Mutating a nanobody against the KH-like domain of Der

The target was the KH-like domain of the GTPase Der from Streptococcus thermophilus.

Target sequence: RRISSAVLNDVIMDAIAINPTPTDKGKRLKIFYGTQVSVKPPTFVIFVNEEELMHFSYMRFLENQIRQAFGFEGTPIHLIARKRK

Starting nanobody, numbered sequentially rather than by an antibody scheme: QWQLVESGGGLVQAGGSLRLSCTASGFTSPIITMGWYRQTAGNEREWVAFIASDGFTVYADSVKGRFTISRDNAKNTVYLQMNSLKPEDTAVYYCAADDLSTLLTSSGDFAYWGQGTPVTVSS

In silico complex, binder last:
Amino acid sequence: RRISSAVLNDVIMDAIAINPTPTDKGKRLKIFYGTQVSVKPPTFVIFVNEEELMHFSYMRFLENQIRQAFGFEGTPIHLIARKRK
Amino acid sequence: QWQLVESGGGLVQAGGSLRLSCTASGFTSPIITMGWYRQTAGNEREWVAFIASDGFTVYADSVKGRFTISRDNAKNTVYLQMNSLKPEDTAVYYCAADDLSTLLTSSGDFAYWGQGTPVTVSS
């Protein structure tokens, strides 16, 4: 199943509104956008300002929001953070 | 051997328009995301716009409403339509790309960069 980038990014923005991105060492995680790159398993790349700011707990929060929004319950999905400066 | 080839830069008066192109070739896996960056003398490269393979776009605030990124997946080409140009837009513009294989296996910024196309906007 392939999710459009527009719909995926609406879900990401809603997730940030519920649970703001983390701050570490005076820097806040900024998410530029996400896109789906694979369907088997569903794999999403999230482009961010700094990869190390994407803490595991926040990535798990985003994973759960995506799983809930698109009906991937019980399905392994994969999130990857990649830096854009 | 992979290539990213930019074209379309030049000299233009403020308020004018330019269209940049960047064609990708020689990649062994699908191009997933492409983008434009720009660099002025003495400064770091700054992002301008990104485009995903399905056409989703993201813009820097400084160009939103004036610049439009688009792509032709059949030609592996990305375009940057630059309207209402200002002297502040003067820079060398770089095309950047990631393919699927690199996104899945490597961390970090864009892996592939063009050589750049200079744009000068005169007042």

All the structures and binding outcomes here were computed, and none was measured.

The first design carried S107G, in the binder's CDR3 loop, where Ser107 only grazed the target's Glu51 and Arg82. With this mutation, the binder was predicted to bind about as strongly as before. Glycine grazed the same residues, suggesting that the serine side chain added little in this setting. The starting nanobody remained the running best.

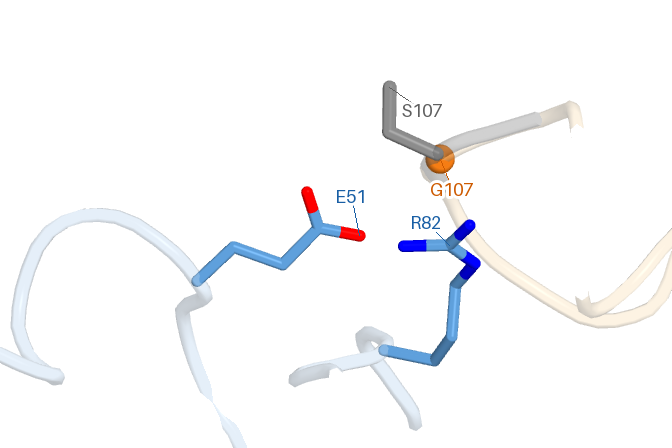
S107G, with the old side chain in gray, the new residue in orange, and the target's Glu51 and Arg82 in blue. Each close-up shows one of several predicted models, with close polar atoms joined by dashes; only those that persist from model to model count as bonds in the text.

Next door, G108Y replaced a binder glycine whose backbone hydrogen-bonded to the target's Glu51, a helix residue. Applied to the running best, it disfavored predicted binding and was dropped. Tyr108 lost that bond and merely brushed the target's Glu51 and Lys83. The loop may need glycine's small size or flexibility to bring its backbone close.

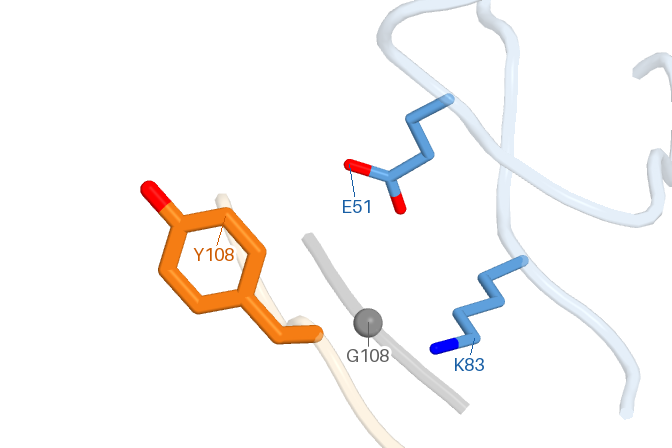
G108Y beside the target's Glu51 and Lys83.

S107D put a negative charge on the binder position that skimmed the target's Glu51 and Arg82. The computed verdict was a large impairment, and the mutation was discarded. Asp107 made no lasting contact, and the binder's Phe56 and Leu100 came away from the target's Tyr33 and Val37, respectively. Repulsion from Glu51 may have shifted the pose.

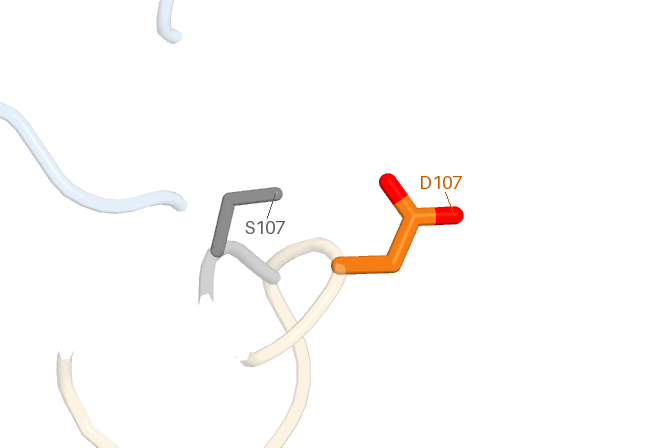
S107D, with the old binder laid onto the new pose and no target residue near enough to draw.

D98Q removed the charge from the binder's Asp98, a CDR3 residue salt-bridged to Arg84 in the target's C-terminal loop. My read of the prediction was a loss in affinity, so aspartate stayed. Gln98 still lay against Arg84 and hydrogen-bonded to it, but a neutral amide was apparently a poor substitute for a paired charge.

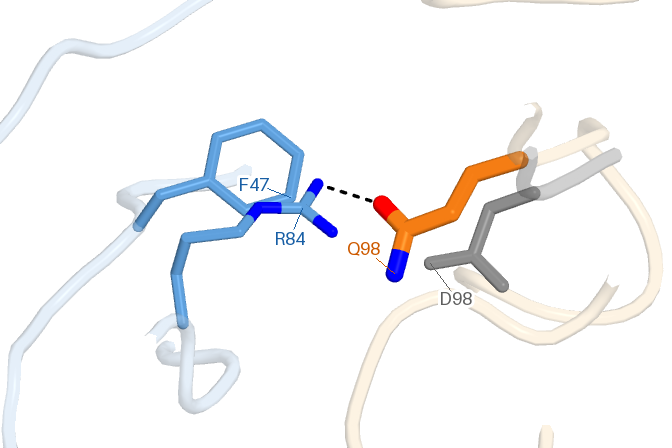
D98Q with the target's Phe47 and Arg84.

In CDR2, F56Y added a hydroxyl to a binder ring that rested on the target's helical Ser5, Ala6 and Asn9 and its strand residue Tyr33. Against the running best, the variant was predicted to bind tighter, and it was carried forward. Tyr56 kept the same partners, while the binder's Asp109 gained a hydrogen bond to the backbone of the target's Lys85. Tyrosine may suit this partly polar patch better, though it showed no new hydrogen bond of its own.

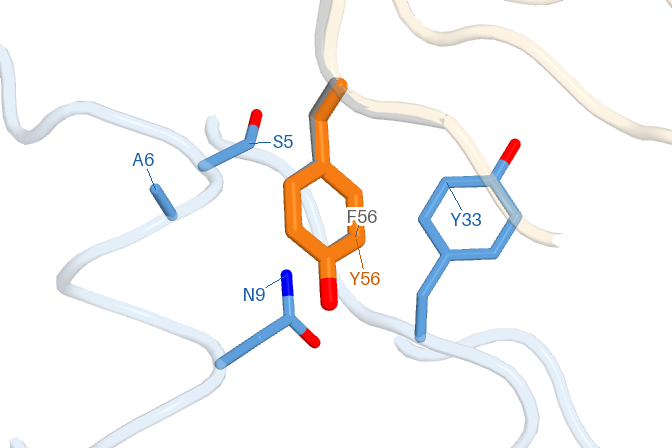
F56Y among the target's Ser5, Ala6, Asn9 and Tyr33.

L103I reshaped the binder's Leu103, in CDR3, which lay against the target's Phe47 and Arg82 and made a backbone hydrogen bond to the latter. Bearing isoleucine, the binder was expected to bind less strongly, so leucine was retained. Ile103 kept the backbone bond and touched the target's Val37, Val45 and Phe47, but the binder's Leu100 lost Val37. Branching nearer the backbone may have disturbed the neighboring packing.

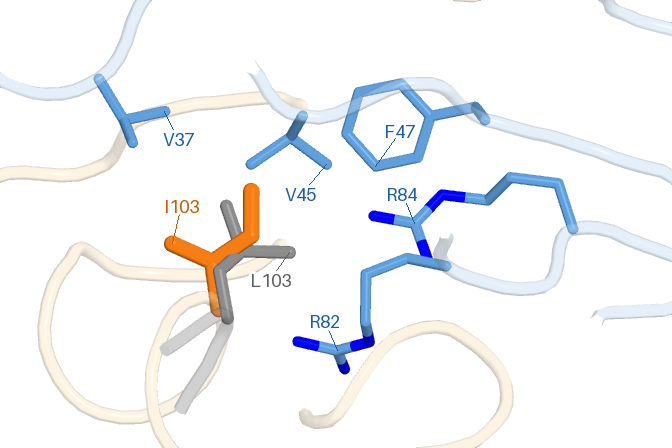
L103I with the target's Val37, Val45, Phe47, Arg82 and Arg84.

S107G was then tried with F56Y in place, again removing the binder serine that lightly touched the target's Glu51 and Arg82. On this running best it disfavored modelled binding and was not kept. The local contacts were unchanged, but the binder's Asp109 lost its bond to the target's Lys85, and packing on the target's Phe32 and Phe47 thinned. The cost of a more flexible loop may depend on the rest of the binder.

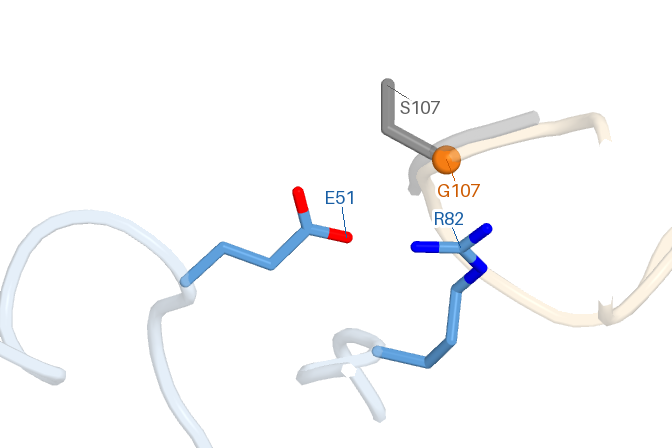
S107G in the F56Y binder, near the target's Glu51 and Arg82.

F50Q exchanged a CDR2 ring, nestled against the target's Phe32, Tyr33 and Arg84, for a polar amide. The prediction was a slight impairment, leaving the running best unchanged. Gln50 touched and hydrogen-bonded to Tyr33 but gave up the other partners, and the binder's Trp47 also left Phe32. The new bond probably fell a little short of replacing the aromatic packing.

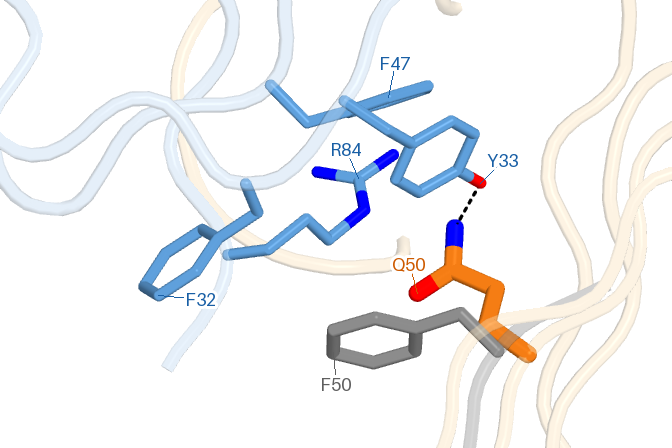
F50Q with the target's Phe32, Tyr33, Phe47 and Arg84.

In CDR1, T33E replaced the binder's Thr33, which hydrogen-bonded to the target's Tyr33 and leaned on its Phe47. I read the computed result as a gain in affinity, and the mutation joined F56Y in the running best. Glu33 preserved those contacts, added packing against Tyr33 and formed a salt bridge with the target's Arg84. Its length and charge likely let it reach the arginine without abandoning the aromatic residues.

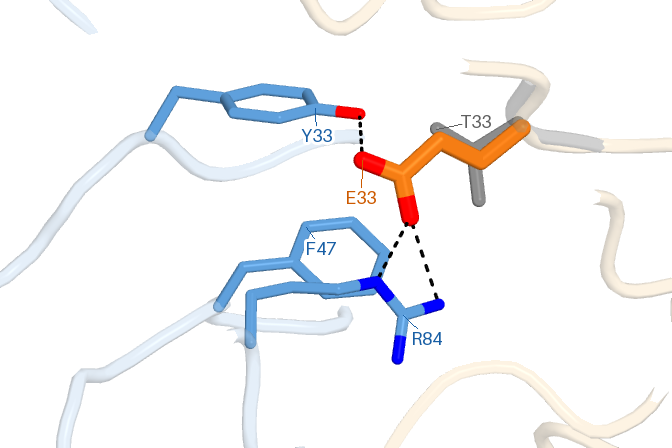
The binder's T33E with the target's Tyr33, Phe47 and Arg84.

F110D put an acid in place of the binder's Phe110, a CDR3 ring lying against the target's Arg84. Compared with the running best, this variant was predicted to bind far more weakly and was set aside. Asp110 found no stable partner, and the binder's Trp47 and Phe50 lost the target's Phe32. An opposite charge near an arginine did not ensure a salt bridge, and the ring had probably supported the surrounding interface.

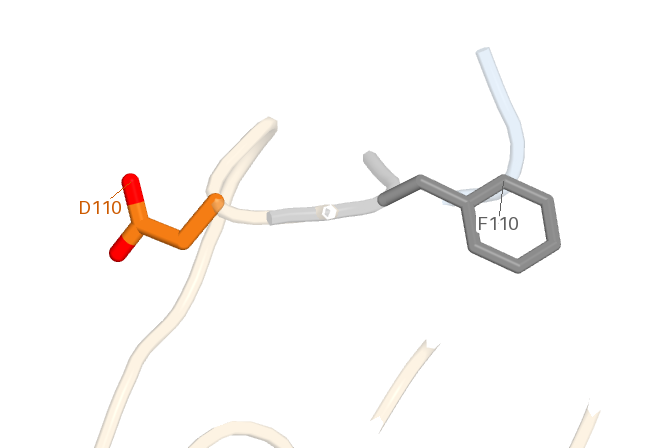
F110D, with the old binder overlaid on the new pose and no target residue within drawing range.

T57A trimmed the binder's Thr57, a CDR2 residue with no consistent target contact. With alanine there, the binder was predicted to bind slightly more strongly, and this design became the running best. Ala57 made no consistent contact either, so the contacts did not explain the small gain.

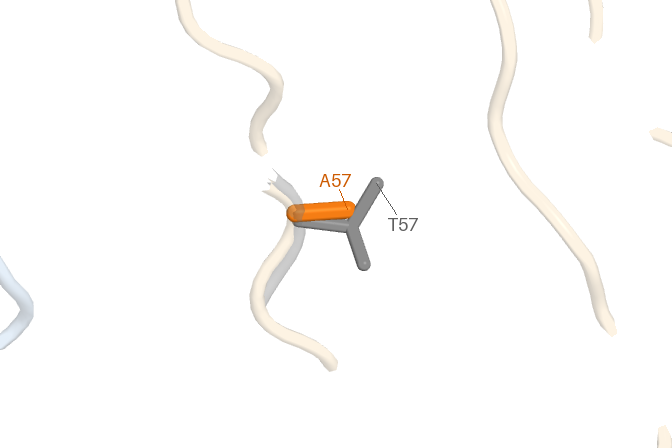
T57A, with no target residue close enough to show.

D54Q lengthened and neutralized the binder's Asp54, in CDR2, which hydrogen-bonded to both the backbone and side chain of the target's Ser5. Applied to the running best, it heavily disfavored predicted binding and was rejected. Gln54 still bonded to Ser5 and also reached the target's Ile3 and Ser4, but packing on the target's Phe32 and Val37 suffered. A short acid may suit the start of this helix, whereas a longer side chain may have pushed the binder out of place.

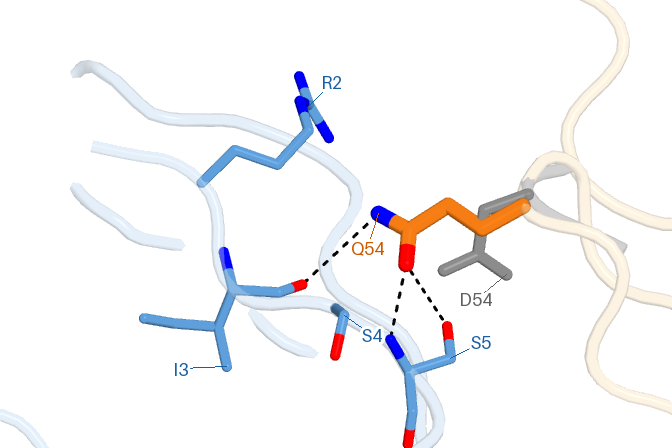
D54Q beside the target's Arg2, Ile3, Ser4 and Ser5.

I32R brought a positive charge to CDR1, where the binder's Ile32 sat against the target's strand residue Val37. The modelled effect was an impairment, so isoleucine stayed. Arg32 lost that contact and lay near the target's Arg2, while the binder's Glu33 lost its salt bridge to the target's Arg84. Like-charge repulsion and lost hydrophobic packing were both plausible causes.

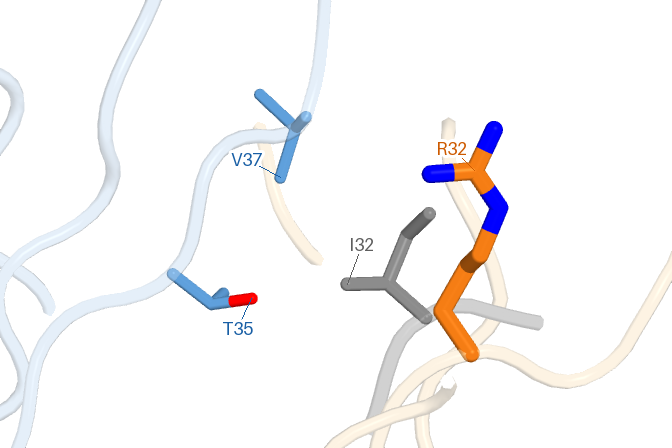
I32R with the target's Thr35 and Val37.

I51M changed a binder isoleucine in CDR2 that had only glancing contact with the target's Tyr33. My read was a probable loss in computed affinity, and it was not carried forward. Met51 was just as marginal a contact, and the binder's Asp109 even gained a salt bridge to the target's Arg84. The contacts left this loss unexplained.

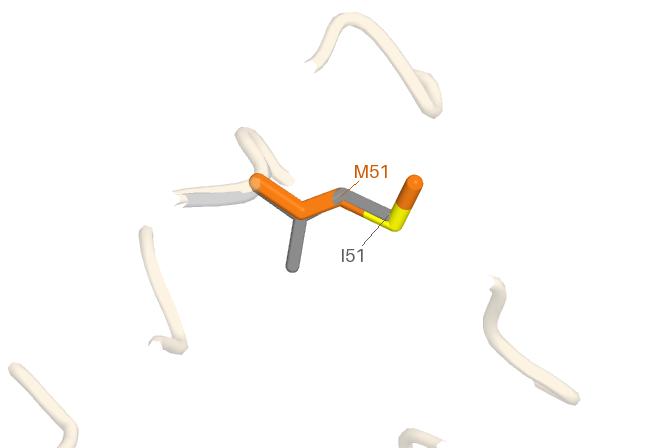
I51M, with no target residue near enough to appear.

E33Y placed an aromatic ring where the binder's Glu33 engaged the target's Tyr33, Phe47 and Arg84. Versus the running best, the variant was predicted to bind far more weakly, and glutamate was kept. No reliable pose emerged, so new contacts could not be assigned. The ring may have been too bulky for a site that accepted threonine and glutamate, and it could not supply the salt bridge.

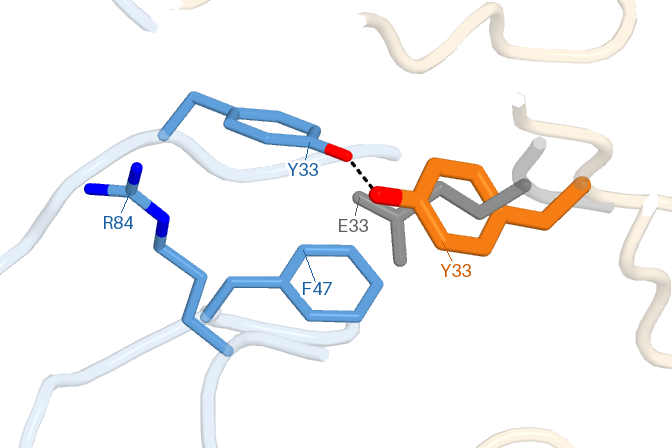
The binder's E33Y with the target's Tyr33, Phe47 and Arg84.

S106D altered a CDR3 serine that made a backbone hydrogen bond to the target's Arg82. Bearing aspartate, the binder had about the same predicted strength, and the running best stood. Asp106 kept the bond without forming a salt bridge, although some packing elsewhere was lost. A contact made through the backbone probably tolerated either side chain.

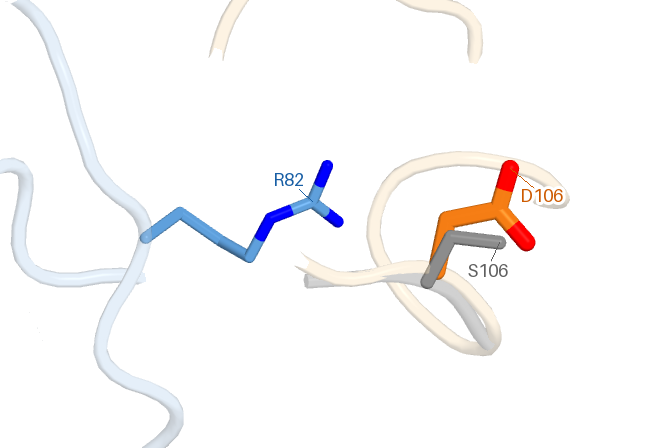
S106D beside the target's Arg82.

The best design overall was T33E/F56Y/T57A, which was predicted to bind far better than the starting nanobody.

Its sequence: QWQLVESGGGLVQAGGSLRLSCTASGFTSPIIEMGWYRQTAGNEREWVAFIASDGYAVYADSVKGRFTISRDNAKNTVYLQMNSLKPEDTAVYYCAADDLSTLLTSSGDFAYWGQGTPVTVSS

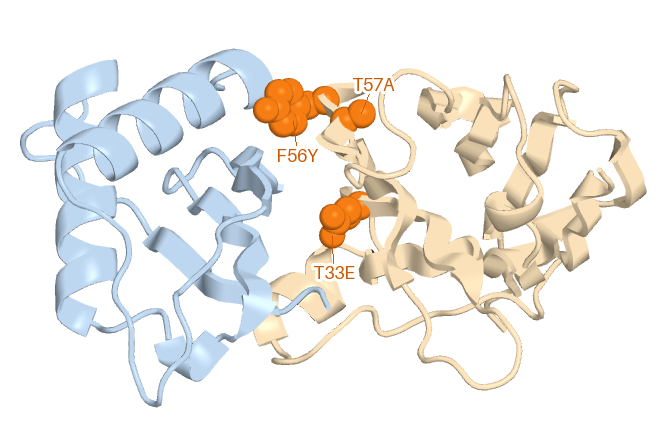
The whole final complex, with the target in pale blue, the binder in pale orange and the side chains of T33E/F56Y/T57A as orange spheres.

The predictions favored a binder that surrounded the target's Arg84 with both acids and rings: Glu33 and Asp98 for salt bridges, and Phe50 and Phe110 for packing. On the target's strands, they favored aromatic and hydrophobic cover, with the binder's Trp47 and Phe50 on Phe32, its Ile32 and Leu100 on Val37, and its Leu103 on Phe47. At the helix beginning with the target's Ser5, they preferred the binder's short, acidic Asp54 and the polar ring of Tyr56. Away from close contact, isoleucine at binder position 51 and, slightly, alanine at 57 were preferred for unclear reasons.

The predictions argued against bulky rings at binder positions 33 and 108, a positive charge at 32, acids at 107 and 110, and glutamine in place of the acids at 54 and 98. They also favored preserving the CDR3 stretch whose backbone met the target's Arg82 and Glu51. New contacts often came with losses elsewhere, and the clearest predicted gains came from mutations that kept a residue's existing partners while adding a hydroxyl or a well-placed charge.